# Side-chain replacements in a minibinder for a winged helix-turn-helix regulator

The target was a winged helix-turn-helix transcriptional regulator from Pseudomonadota.

Target sequence, possibly a single domain: PDLSKRMLTQTLRDLERDGYIARTVYPTKPPSVEYRLTDLGGTLMEPLAVLIRWAERSHAEIEAARVRFDGGSVG

Starting binder sequence: PPPRPPKSTLRRYRRVNRRIANAAAAAGPGRLARIFQGVDGILEILEEFDDDDEEFIAAARALGPLYDRVDELLRQQ

Modelled complex:
Amino acid sequence: PDLSKRMLTQTLRDLERDGYIARTVYPTKPPSVEYRLTDLGGTLMEPLAVLIRWAERSHAEIEAARVRFDGGSVG
Amino acid sequence: PPPRPPKSTLRRYRRVNRRIANAAAAAGPGRLARIFQGVDGILEILEEFDDDDEEFIAAARALGPLYDRVDELLRQQ
Repeated sequence: PDLSKRMLTQTLRDLERDGYIARTVYPTKPPSVEYRLTDLGGTLMEPLAVLIRWAERSHAEIEAARVRFDGGSVG
Repeated sequence: PPPRPPKSTLRRYRRVNRRIANAAAAAGPGRLARIFQGVDGILEILEEFDDDDEEFIAAARALGPLYDRVDELLRQQ
């Protein structure tokens, strides 16, 4: 669906805007587009692994806290 | 045009990407969570819906090293 692809294309633009991927257009027939992970994008590898470990270890506690907050907040 | 990754590769990328997106969302709403939730959509249409969009294929291939390394780091411990 076309609307869904517009949102997905925005995701690529966000990745490019943040400098995590770089876009290159090659003058082929027809022109082709290539992406590459940048050096900056590569620096996410270790922080993301750490974040995953923390989040997965903490998931139940975070969910319990959210439930308490939502159940204590009437309305 | 860059070759489409095999479906088994796309499934692996999706598994790692979902862990990233879920972890970012656990930390709170924010740009990182939105970006990786969006990437889940890109990987979904490539893997489940057999979409042949060249730009999305190129992006999935570019992110492959990220998924490979994150997966490796998680297996080391």

All structures and effects described here were predicted rather than measured, and real binding may differ.

## 1. E55F

With E55F in the binder, predicted binding went down. The glutamate, on helix 3, had formed salt bridges with target R13 and R23, packed against L12 and hydrogen-bonded to Y35. Phenylalanine lay against target V33 and Y35 but could make none of those polar bonds, and binder A59 also lost its packing. These losses probably outweighed the ring's contacts, and the starting design was kept.

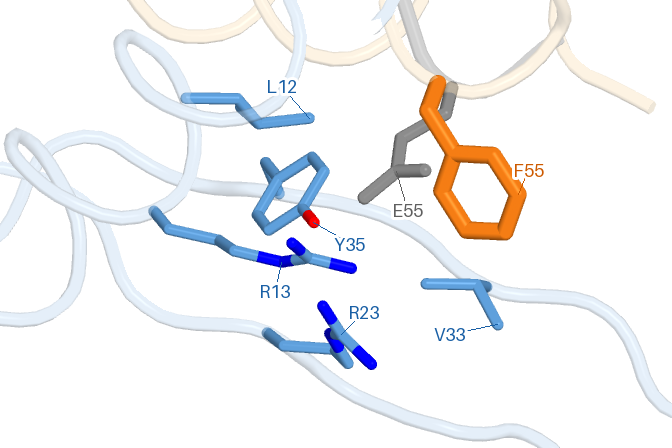
E55F, with the old side chain in gray, the new one in orange, and target L12, R13, R23, V33 and Y35 in blue. The close-ups each come from a single predicted structure, whose polar contacts are dashed; the discussion ignores those that don't recur across predictions.

## 2. A23K

Modelled binding after A23K was sharply reduced. The alanine on helix 1 had nestled against target L51 and I52, whereas lysine found no lasting partner. Binder R19 also lost target I52 and E56, and binder I20 lost target L48. A long, charged side chain apparently did not fit this hydrophobic spot and displaced the helix.

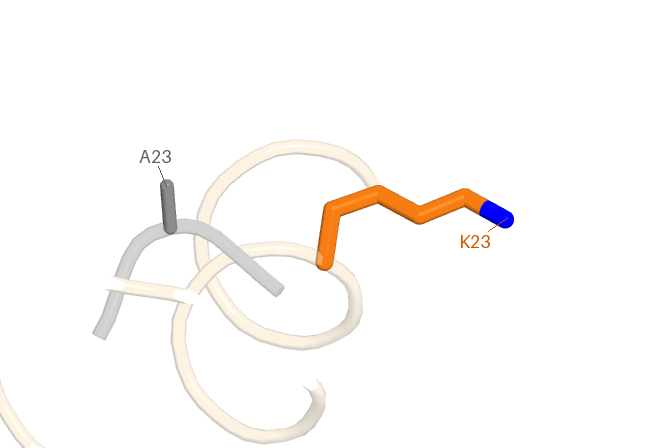
A23K, with the old binder laid onto the new pose and no target residue near enough to draw.

## 3. R31A/F36Y

The computed effect of R31A/F36Y was to weaken binding greatly. On helix 2, R31 had formed salt bridges with target D14 and D18, while F36 had only grazed target L48. The variant could not be placed reliably on the target, so its contacts were unknown. Removing the charge pairing was a plausible cause, but its effect could not be separated from that of tyrosine's added hydroxyl.

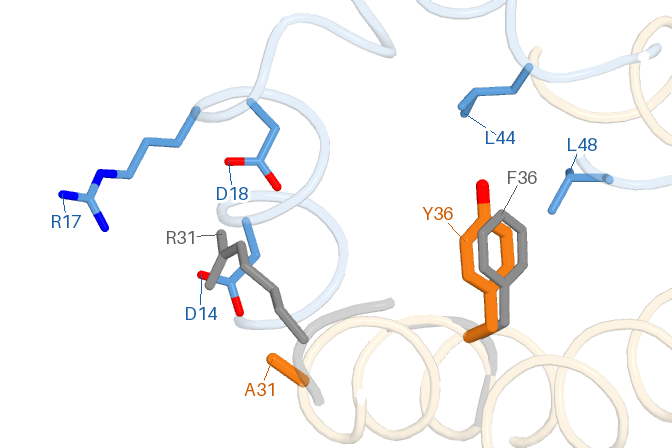
R31A/F36Y, with target D14, R17, D18, L44 and L48.

## 4. F36L

The F36L variant was severely impaired in predicted binding. Leucine brushed target L48 just as phenylalanine had, yet on helix 1, binder R19 and I20 lost their hold on target I52, E56 and L48. The aromatic ring may have braced the binder's helices, which would make it important despite so little direct contact.

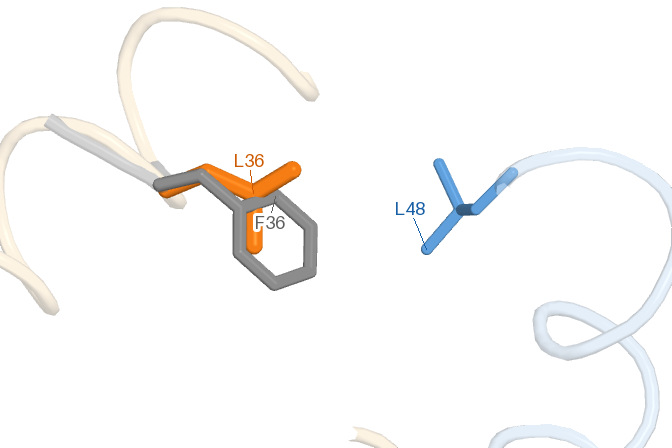
F36L beside target L48.

## 5. A23V

Introducing A23V lowered the binder's predicted affinity substantially. Although hydrophobic, valine did not keep alanine's contacts with target L51 and I52. Taken with the lysine variant, this suggested a limit on size: even a small branched side chain seemed too much where the helix approached the target so closely.

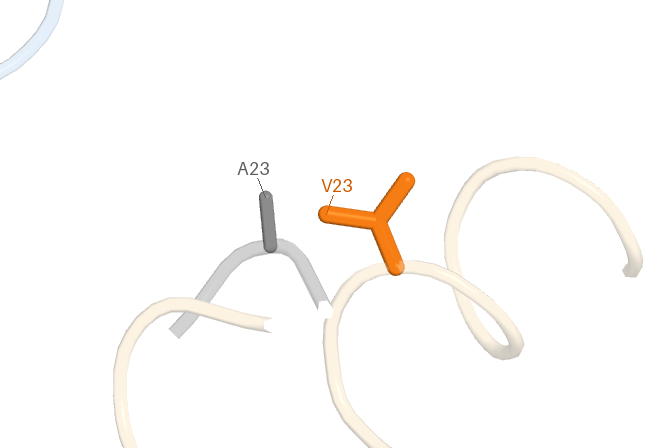
A23V, with the old binder superimposed on the new pose and no target residue within drawing range.

## 6. A26L/D50G

A26L/D50G was expected to improve binding. On helix 1, leucine kept alanine's backbone hydrogen bond to target R66 and added packing against target A55, H59 and I62. Binder position 50, in a loop, had no stable contact before or after. The added nonpolar packing was a plausible explanation, though neither replacement was tried alone. Both were carried forward in the best design so far.

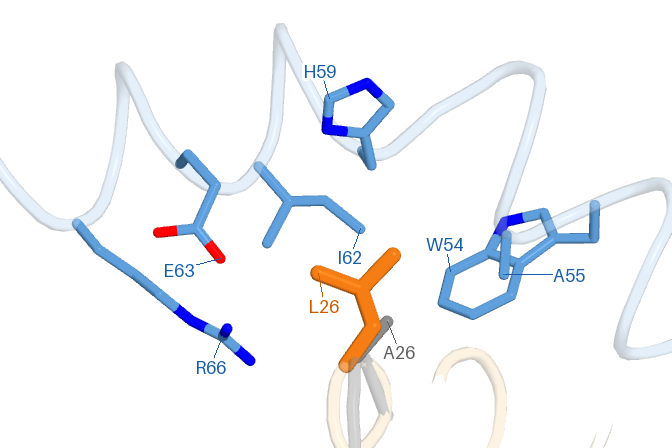
A26L among target W54, A55, H59, I62, E63 and R66.

## 7. A24L/I45L

When A24L/I45L was made in that design, predicted binding fell steeply. Binder position 24 lost its faint contact with target L51, while position 45 kept target L8 and added K5. Binder R19 and I20 again came away from the target. Extra bulk on helix 1 may have shifted it, but either replacement could have been responsible.

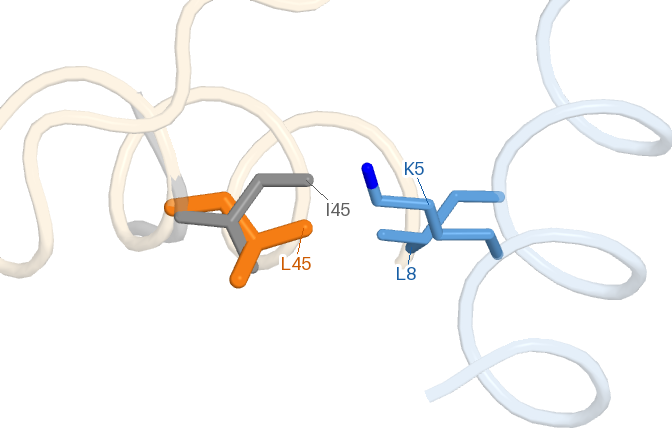
I45L beside target K5 and L8.

## 8. I35L/E55Y

Binding after I35L/E55Y was about unchanged in the prediction. Leucine kept isoleucine's contacts with target D14 and L15 and also reached Y20. Tyrosine packed against target V33 and Y35, as binder E55 did in the best design so far, but gave up the salt bridge to target R23. New packing along helix 2, including binder F36 and V39, may have offset that loss. The pair was not kept.

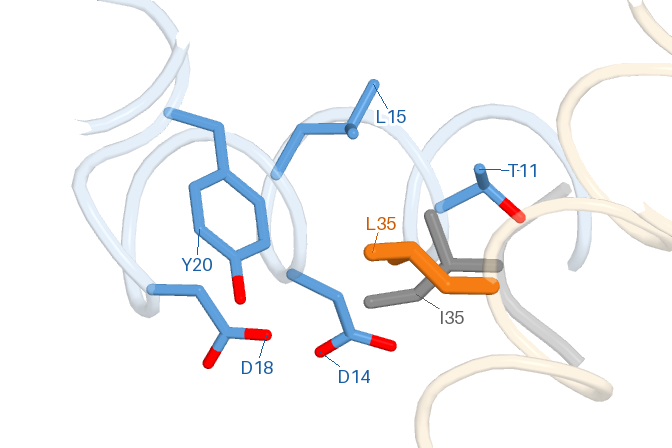
I35L with target T11, D14, L15, D18 and Y20.

## 9. L26R

What L26R did to modelled binding was weaken it markedly. Arginine still lay against target A55 and H59 and even hydrogen-bonded to H59, but it lost the packing with target I62 and the backbone bond to R66. This patch seemed to prefer a compact hydrophobic group, and a positive charge near target R66 may have added to the cost.

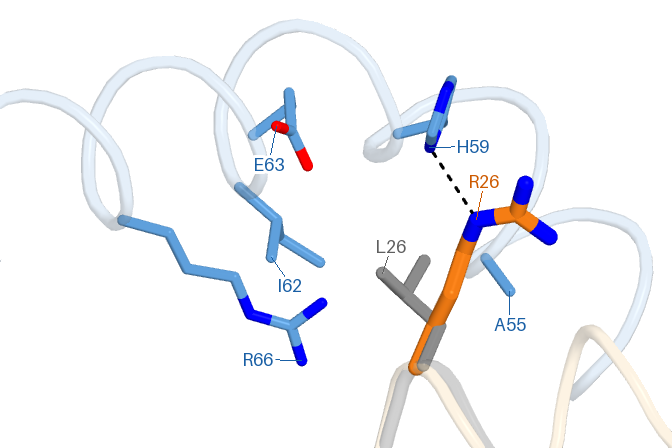
L26R with target A55, H59, I62, E63 and R66.

## 10. D53N/F56H

In computed binding, the D53N/F56H variant was heavily impaired. F56 on helix 3 had rested against target K5, L8 and L12, whereas the smaller, more polar histidine held only L8. In the binder's loop, position 53 lost a glancing contact with target K5, and D51 lost its salt bridge to that lysine. Poorer hydrophobic coverage and reduced negative charge could both have contributed.

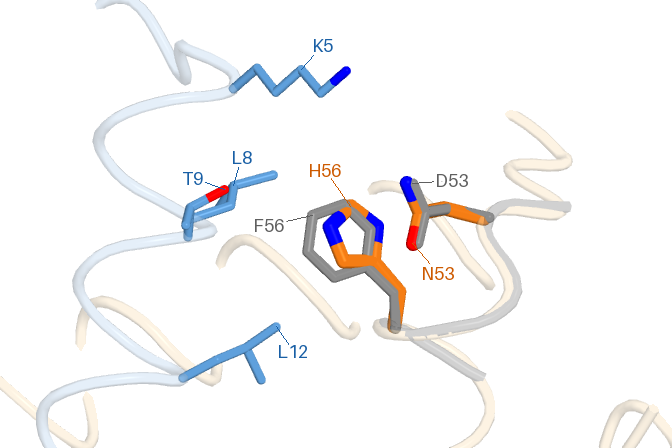
D53N/F56H with target K5, L8, T9 and L12.

## 11. F49R

Introducing F49R kept predicted affinity about where it was. The phenylalanine on helix 2 had no persistent target contact, and arginine only skimmed target P1. The position probably lay too far toward the edge of the interface for its chemistry to matter much, and F49 was retained.

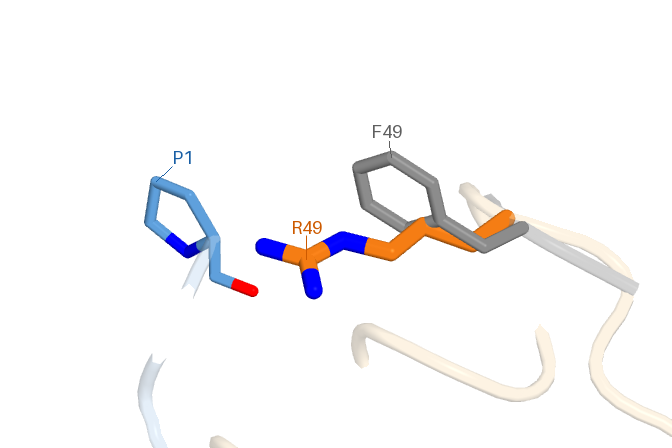
F49R beside target P1.

## 12. A27Y/P65V

A27Y/P65V was expected to weaken binding considerably. Binder position 27 exchanged a light touch on target W54 for one on Y20, and its neighbor L26 lost target A55, H59 and I62. On helix 3, valine settled against target L37, which proline had only grazed. The bulky tyrosine may have pushed the end of helix 1 off its patch, although the two replacements were not separated.

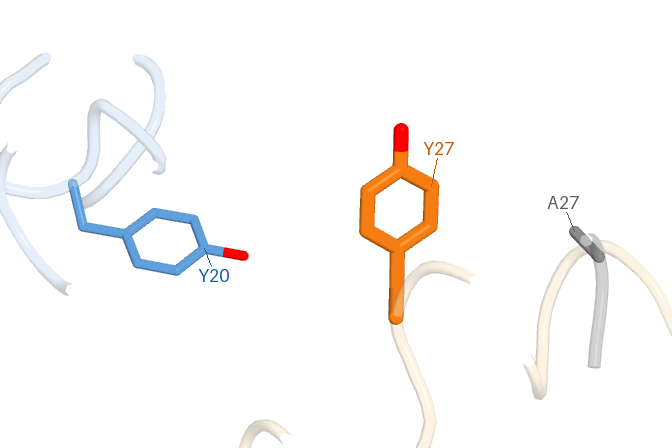
A27Y near target Y20, with the old binder laid onto the new pose.

## 13. G38S

With G38S, modelled binding went down. The glycine on helix 2 had sat just within reach of target L8 and T11, and serine packed against T11. The contacts did not explain the decline, though a polar side chain may have been awkward in so narrow a gap.

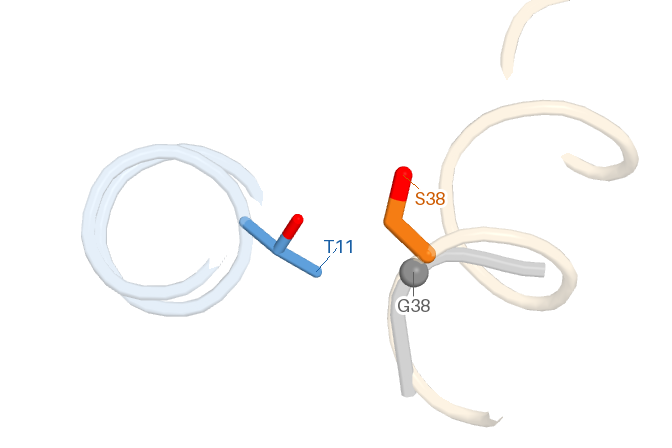
G38S beside target T11.

## 14. A59D/L73Y

Predicted binding after A59D/L73Y was greatly reduced. On helix 3, A59 had packed against target L12, while L73 had met target E46 and A49 and made a backbone hydrogen bond to R53. No trustworthy bound arrangement emerged for the variant. A charge beside a leucine, a large ring in a close-packed site, or both could have been the cause.

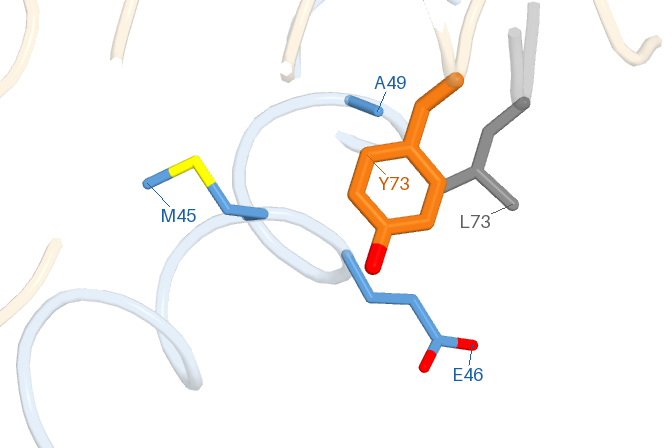
L73Y with target M45, E46 and A49.

## 15. G30S

The predicted effect of G30S was to strengthen binding. Neither glycine nor serine made a lasting target contact, so the interface offered no direct explanation. Position 30 lay at the start of helix 2, where serine might have capped the helix or limited backbone flexibility. G30S joined A26L/D50G in the best design so far.

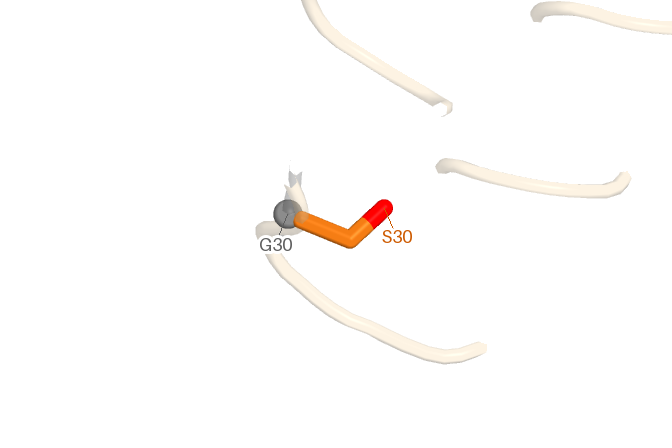
G30S, with no target residue near enough to draw.

## 16. P2F

The P2F variant was essentially unchanged in computed binding. Near the binder's N terminus, proline had scarcely reached target V33, whereas phenylalanine packed against target Y26, V33 and E34. Binder E54 and A58 also gained contacts, but binder E55 lost its packing with target L12 and its hydrogen bond to Y35. The gains and losses may have cancelled, and P2 stayed.

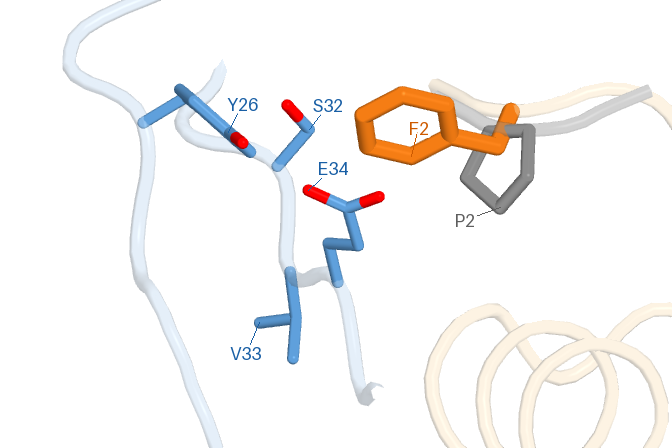
P2F with target Y26, S32, V33 and E34.

## 17. R34N/V70I

Introducing R34N/V70I left expected affinity roughly as it was. Asparagine gave up arginine's marginal contact with target D14. On helix 3, isoleucine kept valine's contact with target M45 and reached L48. Binder F36 also gained target L48 while binder L66 lost it, suggesting that packing had mostly been redistributed. Neither replacement was carried forward.

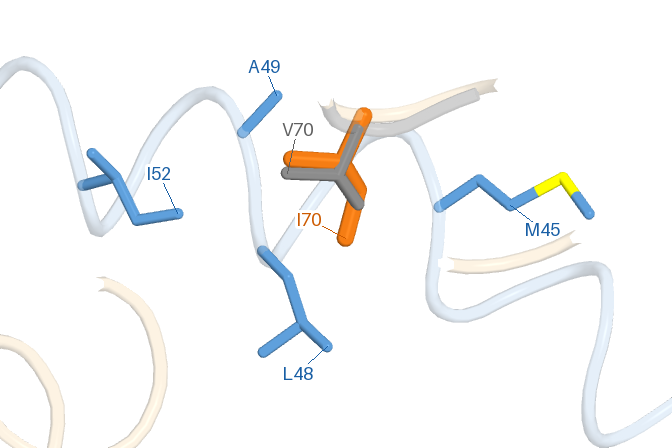
V70I with target M45, L48, A49 and I52.

## 18. P29I

P29I was expected to improve binding. In the loop between helices 1 and 2, proline had made no stable target contact. Isoleucine reached target L51, probably extending the hydrophobic patch already formed there by binder A23. The replacement was kept.

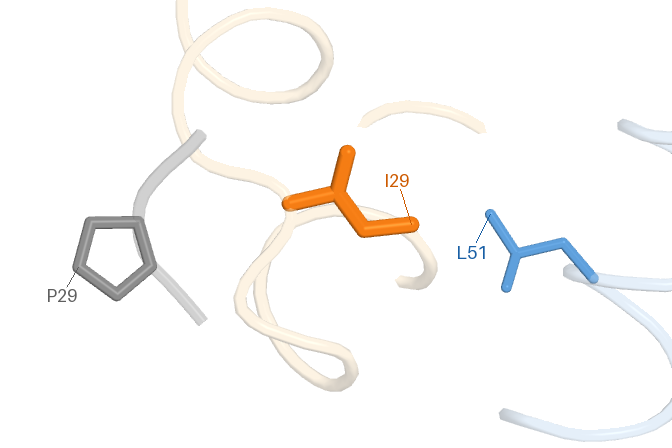
P29I beside target L51, with the old binder laid onto the new pose.

## The resulting design

The best design overall carried A26L/P29I/G30S/D50G. Its predicted binding was far better than the starting design's, and its interface was modelled with confidence.

Final sequence: PPPRPPKSTLRRYRRVNRRIANAAALAGISRLARIFQGVDGILEILEEFGDDDEEFIAAARALGPLYDRVDELLRQQ

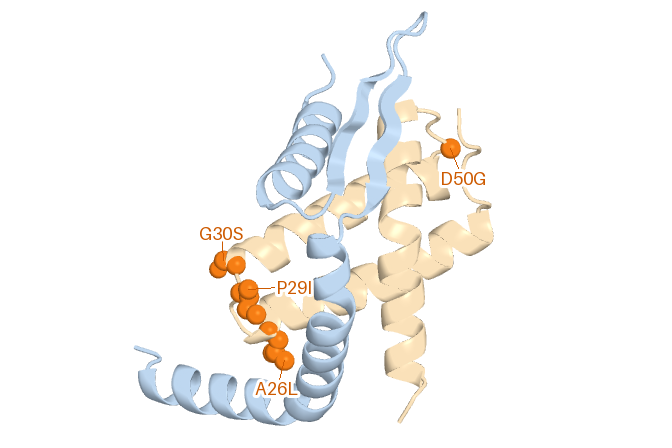
The whole final complex, with the target in pale blue, the binder in pale orange and the side chains that differ from the start as orange spheres.

## What this target wants from a binder

The predictions favored hydrophobic coverage from all three binder helices. Binder I35, I42, I45, F56 and A59 covered the target surface around L8, L12 and L15. Binder I20, A23, L66, V70, L73 and L74 lined the target helix from L44 to R53. At the end of helix 1 and just beyond it, the favored side chains were aliphatic: leucine at binder position 26 against target A55, H59 and I62, and isoleucine at position 29 against target L51.

Around this packing, the best design kept complementary charges: binder R19 with target E56, binder R31 with target D14 and D18, binder D51 with target K5, and binder E55 with target R13 and R23. The predictions also preferred alanine at binder position 23 and glycine at 38, along with serine at 30 and phenylalanine at 36, which probably served the binder's own structure.

They argued against enlarging binder position 23, placing arginine at 26, shrinking F36 to leucine, or trading E55 for an aromatic ring with nothing to compensate. With less certainty, because those replacements came in pairs, they also disfavored bulk at 24, 27 or 73, loss of the charge at 31, and polar side chains at 56 or 59, where the binder faced the target's leucines.